Mutating a minibinder against sarcosine oxidase subunit gamma

The target is sarcosine oxidase subunit gamma from Hyphomicrobiales.

Target sequence: MADPMTTASAAPRALEALAGHYAAGPGVSLVPIPARTHVSLRAHPDAVSAVAAALGLSLPDQPKTSVVAEGMAALWLGPEDWLLVGGPPASQLIAAVEASGTALHSAVDVTDRYVGIRIEGPAAEAVLSSNCPQDLRPQTFPVGAVSRSVLAKAEIVIWRPSESEFEILCVRSFADYVWGLLTEAAHFPAV

Starting binder sequence: MERELLTFEEKLEMVESGDPEKVRRAMLALDIQTNPNNPEDMKRYEEVWKEFREKGLGGVVLSV

Predicted structure:
Amino acid sequence: MADPMTTASAAPRALEALAGHYAAGPGVSLVPIPARTHVSLRAHPDAVSAVAAALGLSLPDQPKTSVVAEGMAALWLGPEDWLLVGGPPASQLIAAVEASGTALHSAVDVTDRYVGIRIEGPAAEAVLSSNCPQDLRPQTFPVGAVSRSVLAKAEIVIWRPSESEFEILCVRSFADYVWGLLTEAAHFPAV
Amino acid sequence: MERELLTFEEKLEMVESGDPEKVRRAMLALDIQTNPNNPEDMKRYEEVWKEFREKGLGGVVLSV
Repeated sequence: MADPMTTASAAPRALEALAGHYAAGPGVSLVPIPARTHVSLRAHPDAVSAVAAALGLSLPDQPKTSVVAEGMAALWLGPEDWLLVGGPPASQLIAAVEASGTALHSAVDVTDRYVGIRIEGPAAEAVLSSNCPQDLRPQTFPVGAVSRSVLAKAEIVIWRPSESEFEILCVRSFADYVWGLLTEAAHFPAV
Repeated sequence: MERELLTFEEKLEMVESGDPEKVRRAMLALDIQTNPNNPEDMKRYEEVWKEFREKGLGGVVLSV
């Protein structure tokens, strides 16, 4: 628990940015999400059913929504464009999609491109909103909602998997920047 | 934060230009500004995405 966070020899496990980080403030906790599969999936409408069947996961067809099943999620990022998070390793998902028999798709392993942070608690919305122009109120950004957005200078994907929880993804090179912004906001949630 | 806010007309003009950087900025602003429970927002959202598809911009990287 504390061991990986304290020395260079205890450096984050391979490819895990922010490993061992934890921060909290009034009503909120910030937890780096352990490394998990990220696959950038594109599929022509004619291929969607075959791809979804191969993955064992429905692909959301409404803008800015998500589907979750058995530890894997599909996040809608645009027409014909989803981000798969979690579940089996990317190579397994890509192989399954390729075996589906359709050529009208693209599945690319982006596991190492993204770092995830979970923001959790009654103050989670306020903490995220302090540097994000997105309207994150539940009536505008309900459970299951997804959006590309920004946290100050960093481009992020925001996902609300449950009422008091947000997950954000940023490219690895912005991980320390994003963490610092969130940590500072967590100390002063209304600022 | 305000630099990510664009008018509907600006977003369309930027997509119509076909310039990858402008397209990416417009689509990001669109995502930020759209309330999915507001029918007018969704109409504009769909119009910008329609233009994106008609211009054949599927190769433009929009993901973070």

Every structure, gain, loss and neutral result here is computed rather than measured.

The first variant carries Val64→Pro at the binder's C-terminus. The valine lies against target Tyr114, Glu155, Ile156 and Val157, with backbone hydrogen bonds to Arg113 and Tyr114. The variant is a better predicted binder and becomes the running best. Proline keeps those bonds but packs only against Glu155, and binder Ile32 loses a backbone hydrogen bond to target Gln134. The contacts do not explain the gain, though proline may usefully stiffen the tail.

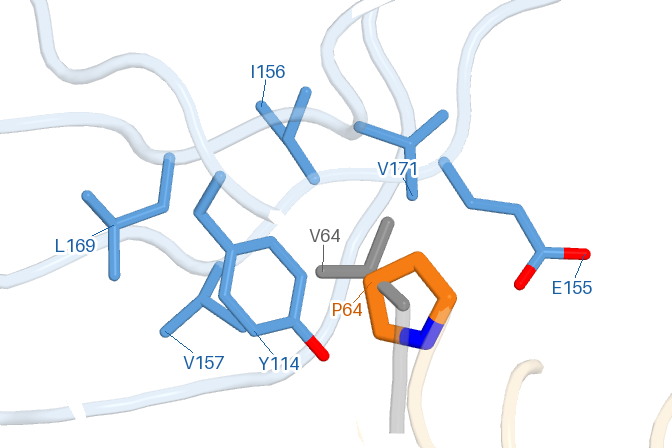
Val64→Pro, with the old side chain gray, the new one orange, and target residues including Tyr114 and Glu155 blue. Only one of the repeated predictions is pictured each time, with dashes for its possible hydrogen bonds; a bond that most other predictions lack is treated as absent in the text.

Leu28→Ser changes a leucine in the binder's second helix that rests on target Arg148, Ser149 and Glu155. The predicted loss is large, and the variant cannot be placed on the target with confidence. Small, polar serine probably fails to cover the strand surface that leucine buries.

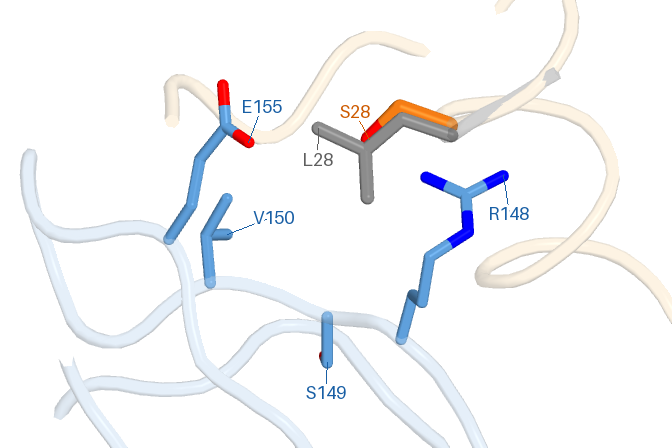
Leu28→Ser overlaid on the earlier pose, with target Arg148, Ser149, Val150 and Glu155.

Ser17→Thr alters a position in the binder's first helix that makes no lasting target contact. Predicted binding is about the same, and serine stays. Threonine is also out of reach, so its extra methyl group presumably adds nothing.

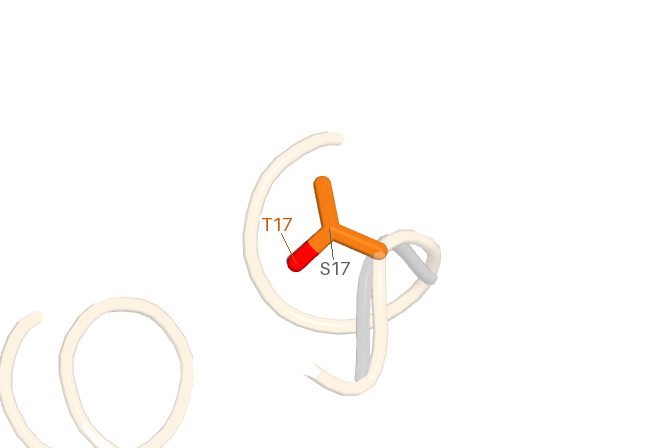
Ser17→Thr, with no target residue near enough to show.

Ser63→Met replaces a tail serine that only grazes target Leu77, Tyr114 and Arg148. The predicted effect is neutral, so the mutation is not kept. Methionine settles against target Leu77, Tyr114 and Val157, showing that added hydrophobic contact need not improve a design.

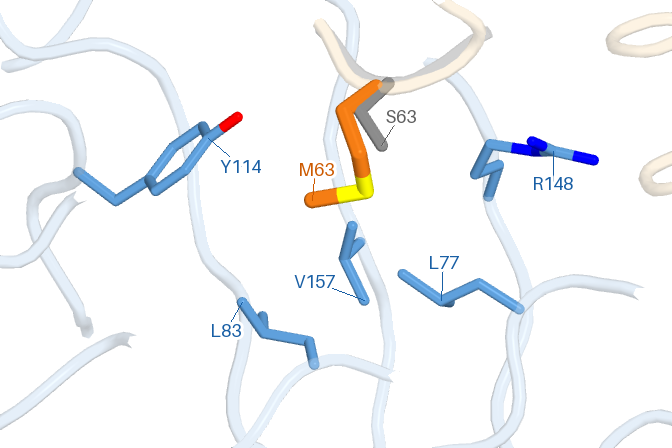
Ser63→Met near target Leu77, Tyr114, Arg148 and Val157.

The next variant combines Arg3→Gln, Ile32→Leu and Arg53→Gln. Binder Arg3 brushes target Ala152 and Lys153, and binder Arg53 brushes Pro79, while Ile32, in the second helix, sits against target Pro133, Ser149 and Val150. This is a far poorer predicted binder, with no reliable bound position. Leucine's different branching may fit badly where isoleucine sat, but that cannot be separated from the removal of two positive charges.

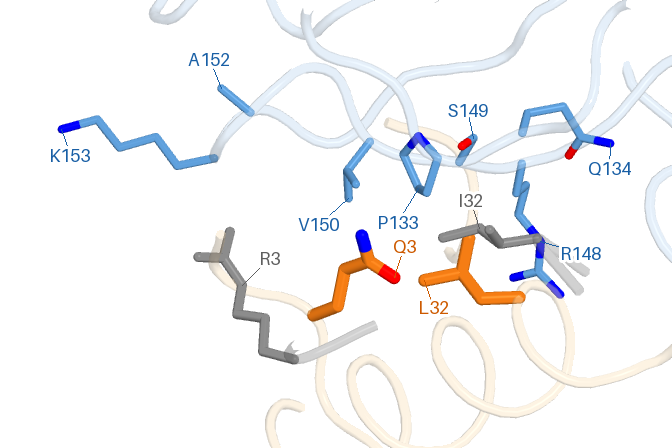
Ile32→Leu and Arg3→Gln with target Pro133, Ser149, Val150, Ala152 and Lys153.

Trp49→Leu acts on the binder's third helix, where tryptophan covers target Gly78 and Pro79. The variant is expected to be a much weaker binder. Leucine touches target Trp76 and Pro79, binder Met27 and Phe52 also meet Pro79, and binder Met42 leaves target Pro63. A broad, flat ring likely suits this glycine and proline surface better than a branched side chain does.

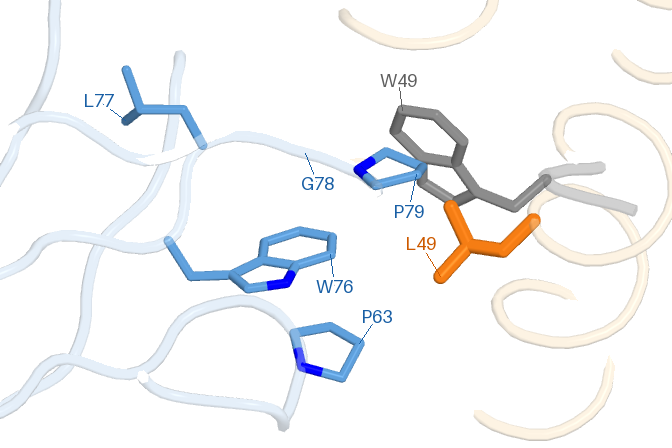
Trp49→Leu with target Pro63, Trp76, Gly78 and Pro79.

Ser63→Pro returns to the serine that skims target Leu77, Tyr114 and Arg148. The result is a predicted loss. Proline contacts target Arg148 and Glu155, with a backbone hydrogen bond to Arg148, while binder Pro64 gains packing against target Tyr114 but loses its backbone bond to Arg113. Consecutive prolines may force the tail into a less suitable shape.

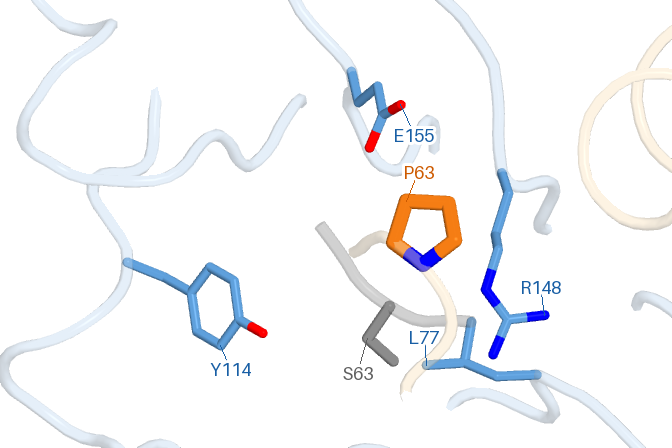
Ser63→Pro with target Leu77, Tyr114, Arg148 and Glu155.

Arg53→Tyr replaces the third-helix arginine that just reaches target Pro79. It brings a predicted gain and joins Pro64 in the running best. Tyrosine lies against target Pro79 and Glu80, and binder Ile32 adds contact with target Gln134. Aromatic rings often sit well on proline, although the benefit may also come from removing an ill-suited arginine.

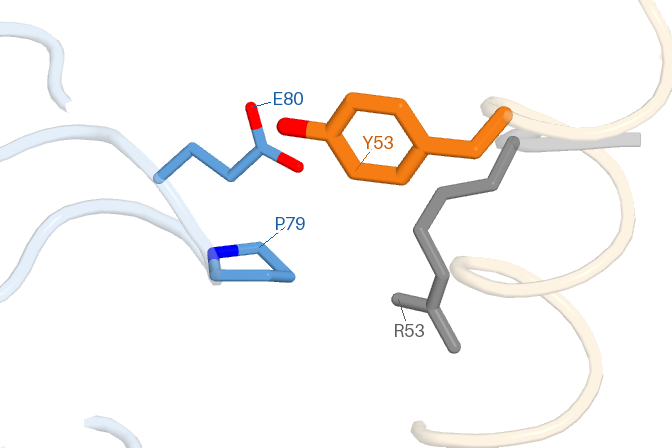
Arg53→Tyr beside target Pro79 and Glu80.

Asn37→Tyr changes a binder loop residue that hydrogen bonds to the backbone of target Gln139. Predicted binding hardly moves, and asparagine stays. Tyrosine trades that bond for packing against target Thr140 and Pro142. Target Lys64 gains binder Pro36 but loses Tyr45, and the recent contacts with target Gln134 and Glu80 disappear. These shifts may cancel out.

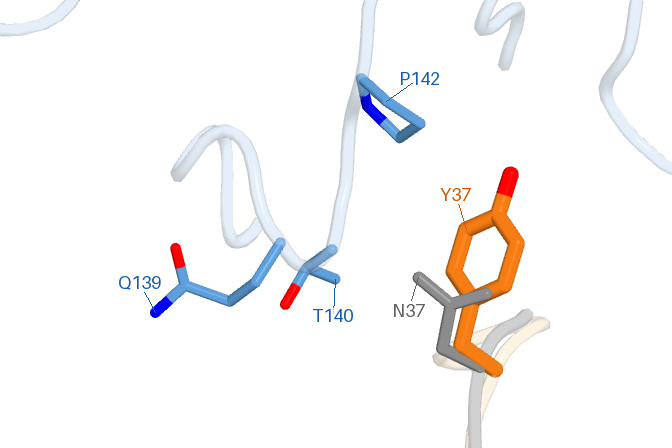
Asn37→Tyr with target Gln139, Thr140 and Pro142.

Arg3→Tyr, Pro36→Val and Val61→Asp come together, all in binder loops. Arg3 and Val61 have no consistent partner in the running best, and Pro36 only grazes target Lys64 and Thr140. The variant is expected to be a stronger binder, and all three mutations carry forward. Tyr3 rests on target Pro133 and Val150, Val36 meets Lys64, and Asp61 brushes Arg113. Binder Met1 reaches target Glu155, and binder Ser63 hydrogen bonds to Arg113. Binder Pro64 gains target Ile156 but loses its backbone bond to Tyr114. Covering more nonpolar surface plausibly helps, but no single mutation can be credited.

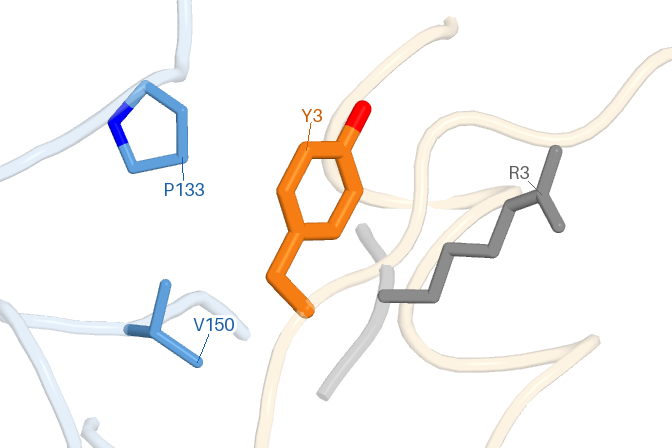
Arg3→Tyr beside target Pro133 and Val150.

Leu62→Glu alters a tail leucine that leans on target Arg148. The variant is a poorer predicted binder. Rather than pairing with the arginine, glutamate ends up just touching target Leu104, and binder Val60 moves onto target Arg42, Ala43 and Leu104. Binder Gly58 and Ser63 lose their hydrogen bonds to target Arg42 and Arg113, and binder Met1 leaves Glu155. Leucine's nonpolar packing probably holds the tail in position.

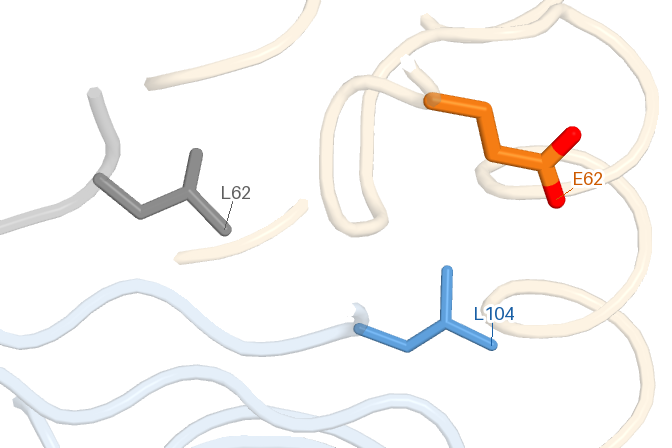
Leu62→Glu near target Leu104, with the earlier binder overlaid on the new pose.

Tyr53→Met exchanges the ring lying on target Pro79 and Glu80 for a flexible chain. The two designs are comparable predicted binders, and tyrosine remains. Methionine keeps only the Pro79 contact, which suggests that an aromatic ring is optional here.

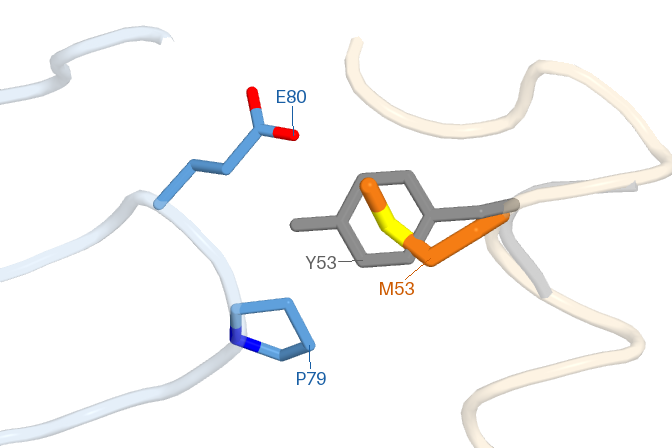
Tyr53→Met beside target Pro79 and Glu80.

Asn37→Asp puts a charge on the loop residue bonded to the backbone of target Gln139. There is no clear predicted change, so the running best stands. Aspartate still hydrogen bonds to Gln139 and lies against it and target Thr140, apparently an even exchange.

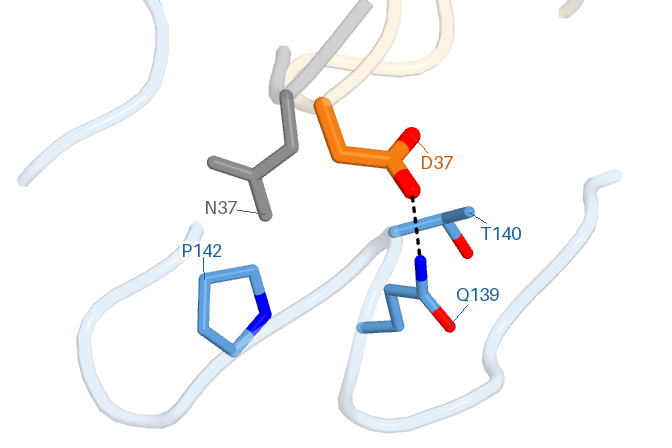
Asn37→Asp with target Gln139, Thr140 and Pro142.

Another variant joins Met1→His, Tyr53→Asn and Ser63→Asp. Beforehand, Met1 touches target Glu155, Tyr53 covers target Pro79 and Glu80, and Ser63 hydrogen bonds to target Arg113. The predicted outcome is neutral, and none is kept. His1 only skims target Ala152, Asn53 only skims Pro79, and Asp63 sits near the like charge of target Asp81. These contacts look poorer and do not account for the result.

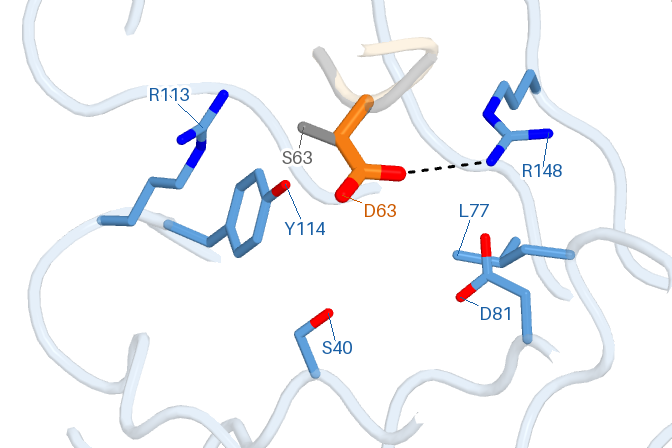
Ser63→Asp among target residues including Asp81, Arg113 and Tyr114.

Pro64→Ile changes the terminal residue, which now contacts target Tyr114, Glu155, Ile156 and Val157 and has a backbone hydrogen bond to Arg113. Predicted binding stays level, and proline is retained. Isoleucine keeps these contacts, reaches target Cys170 and adds a backbone bond to Tyr114, perhaps making up for proline's rigidity.

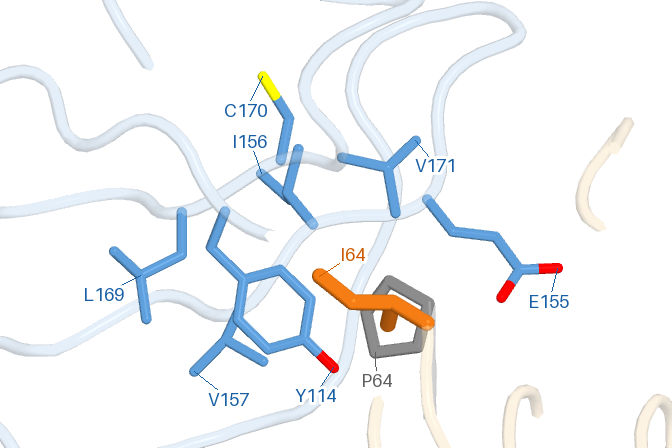
Pro64→Ile with target Tyr114, Glu155, Ile156, Val157 and Cys170.

Arg24→Gln replaces a second-helix arginine that forms a salt bridge with target Glu155. The variant is expected to be a weaker binder. Shorter, uncharged glutamine scarcely reaches Glu155, so the missing charge pair is the likely cause.

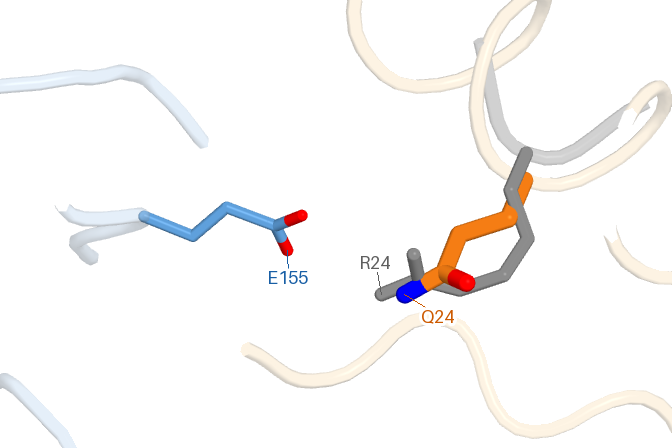
Arg24→Gln beside target Glu155.

Asp31→Ser, Asn35→Thr and Tyr53→Phe are made together. Asp31, in the second helix, lies against target Arg148, forms a salt bridge with it, and has backbone hydrogen bonds with target Lys64, Gln134 and Ser147. Asn35 touches target Thr140, and Tyr53 touches target Pro79 and Glu80. A large predicted loss follows. Thr35 and Phe53 keep their predecessors' contacts. Ser31 hydrogen bonds with Lys64, Ser147 and the Arg148 backbone, but lacks the salt bridge and the Gln134 bond. Binder Met1, Ile32 and Leu62 also part from target Glu155, Gln134 and Arg148, respectively. Losing aspartate's charge is the likeliest cause, though no variant isolates it.

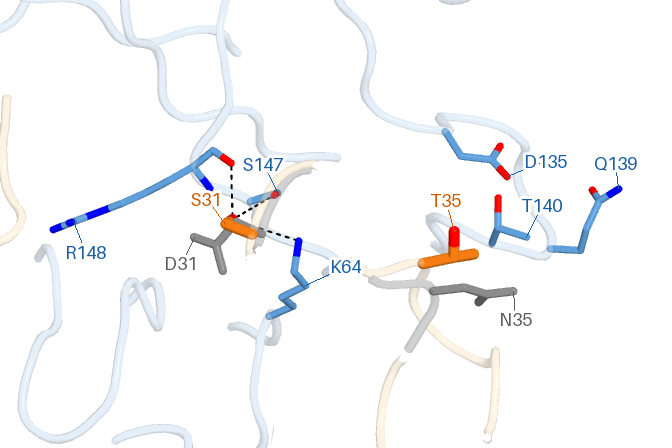
Asp31→Ser and Asn35→Thr with target Lys64, Thr140, Ser147 and Arg148.

The best design overall carries Arg3→Tyr, Pro36→Val, Arg53→Tyr, Val61→Asp and Val64→Pro. It is a far better predicted binder than the start, with a confidently modelled interface.

Final sequence: MEYELLTFEEKLEMVESGDPEKVRRAMLALDIQTNVNNPEDMKRYEEVWKEFYEKGLGGVDLSP

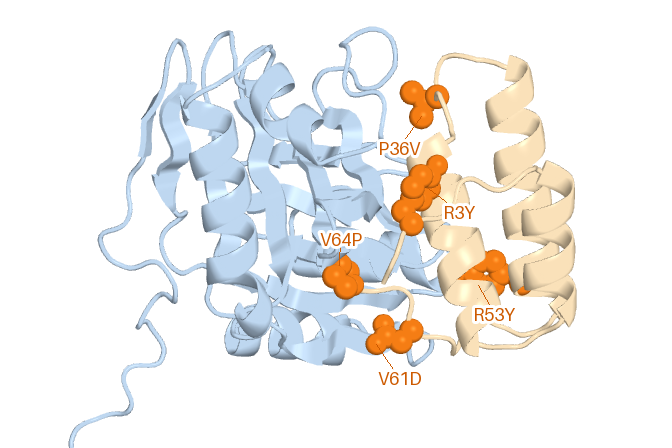
The final complex, with the target pale blue, the binder pale orange and the mutated side chains as orange spheres.

The predictions favor a binder whose second helix combines nonpolar packing with matched charges: Leu28 against target Arg148 and Ser149, and Arg24 paired with target Glu155. Binder Asp31, paired with Arg148, and Ile32, against target Pro133 and Val150, also appear important, though each is changed only alongside other mutations. In the third helix, the large ring of Trp49 is favored over target Gly78 and Pro79. The tail does best with nonpolar Leu62 on Arg148 and proline or isoleucine at position 64, and binder Tyr3, Val36 and Asp61 are favored as a set.

Binder position 53 does better with tyrosine than arginine and also accepts methionine, while positions 17 and 37 tolerate the replacements tried. The predictions argue against smaller side chains at binder positions 28 and 49, removing either salt bridge, glutamate at 62 and proline at 63.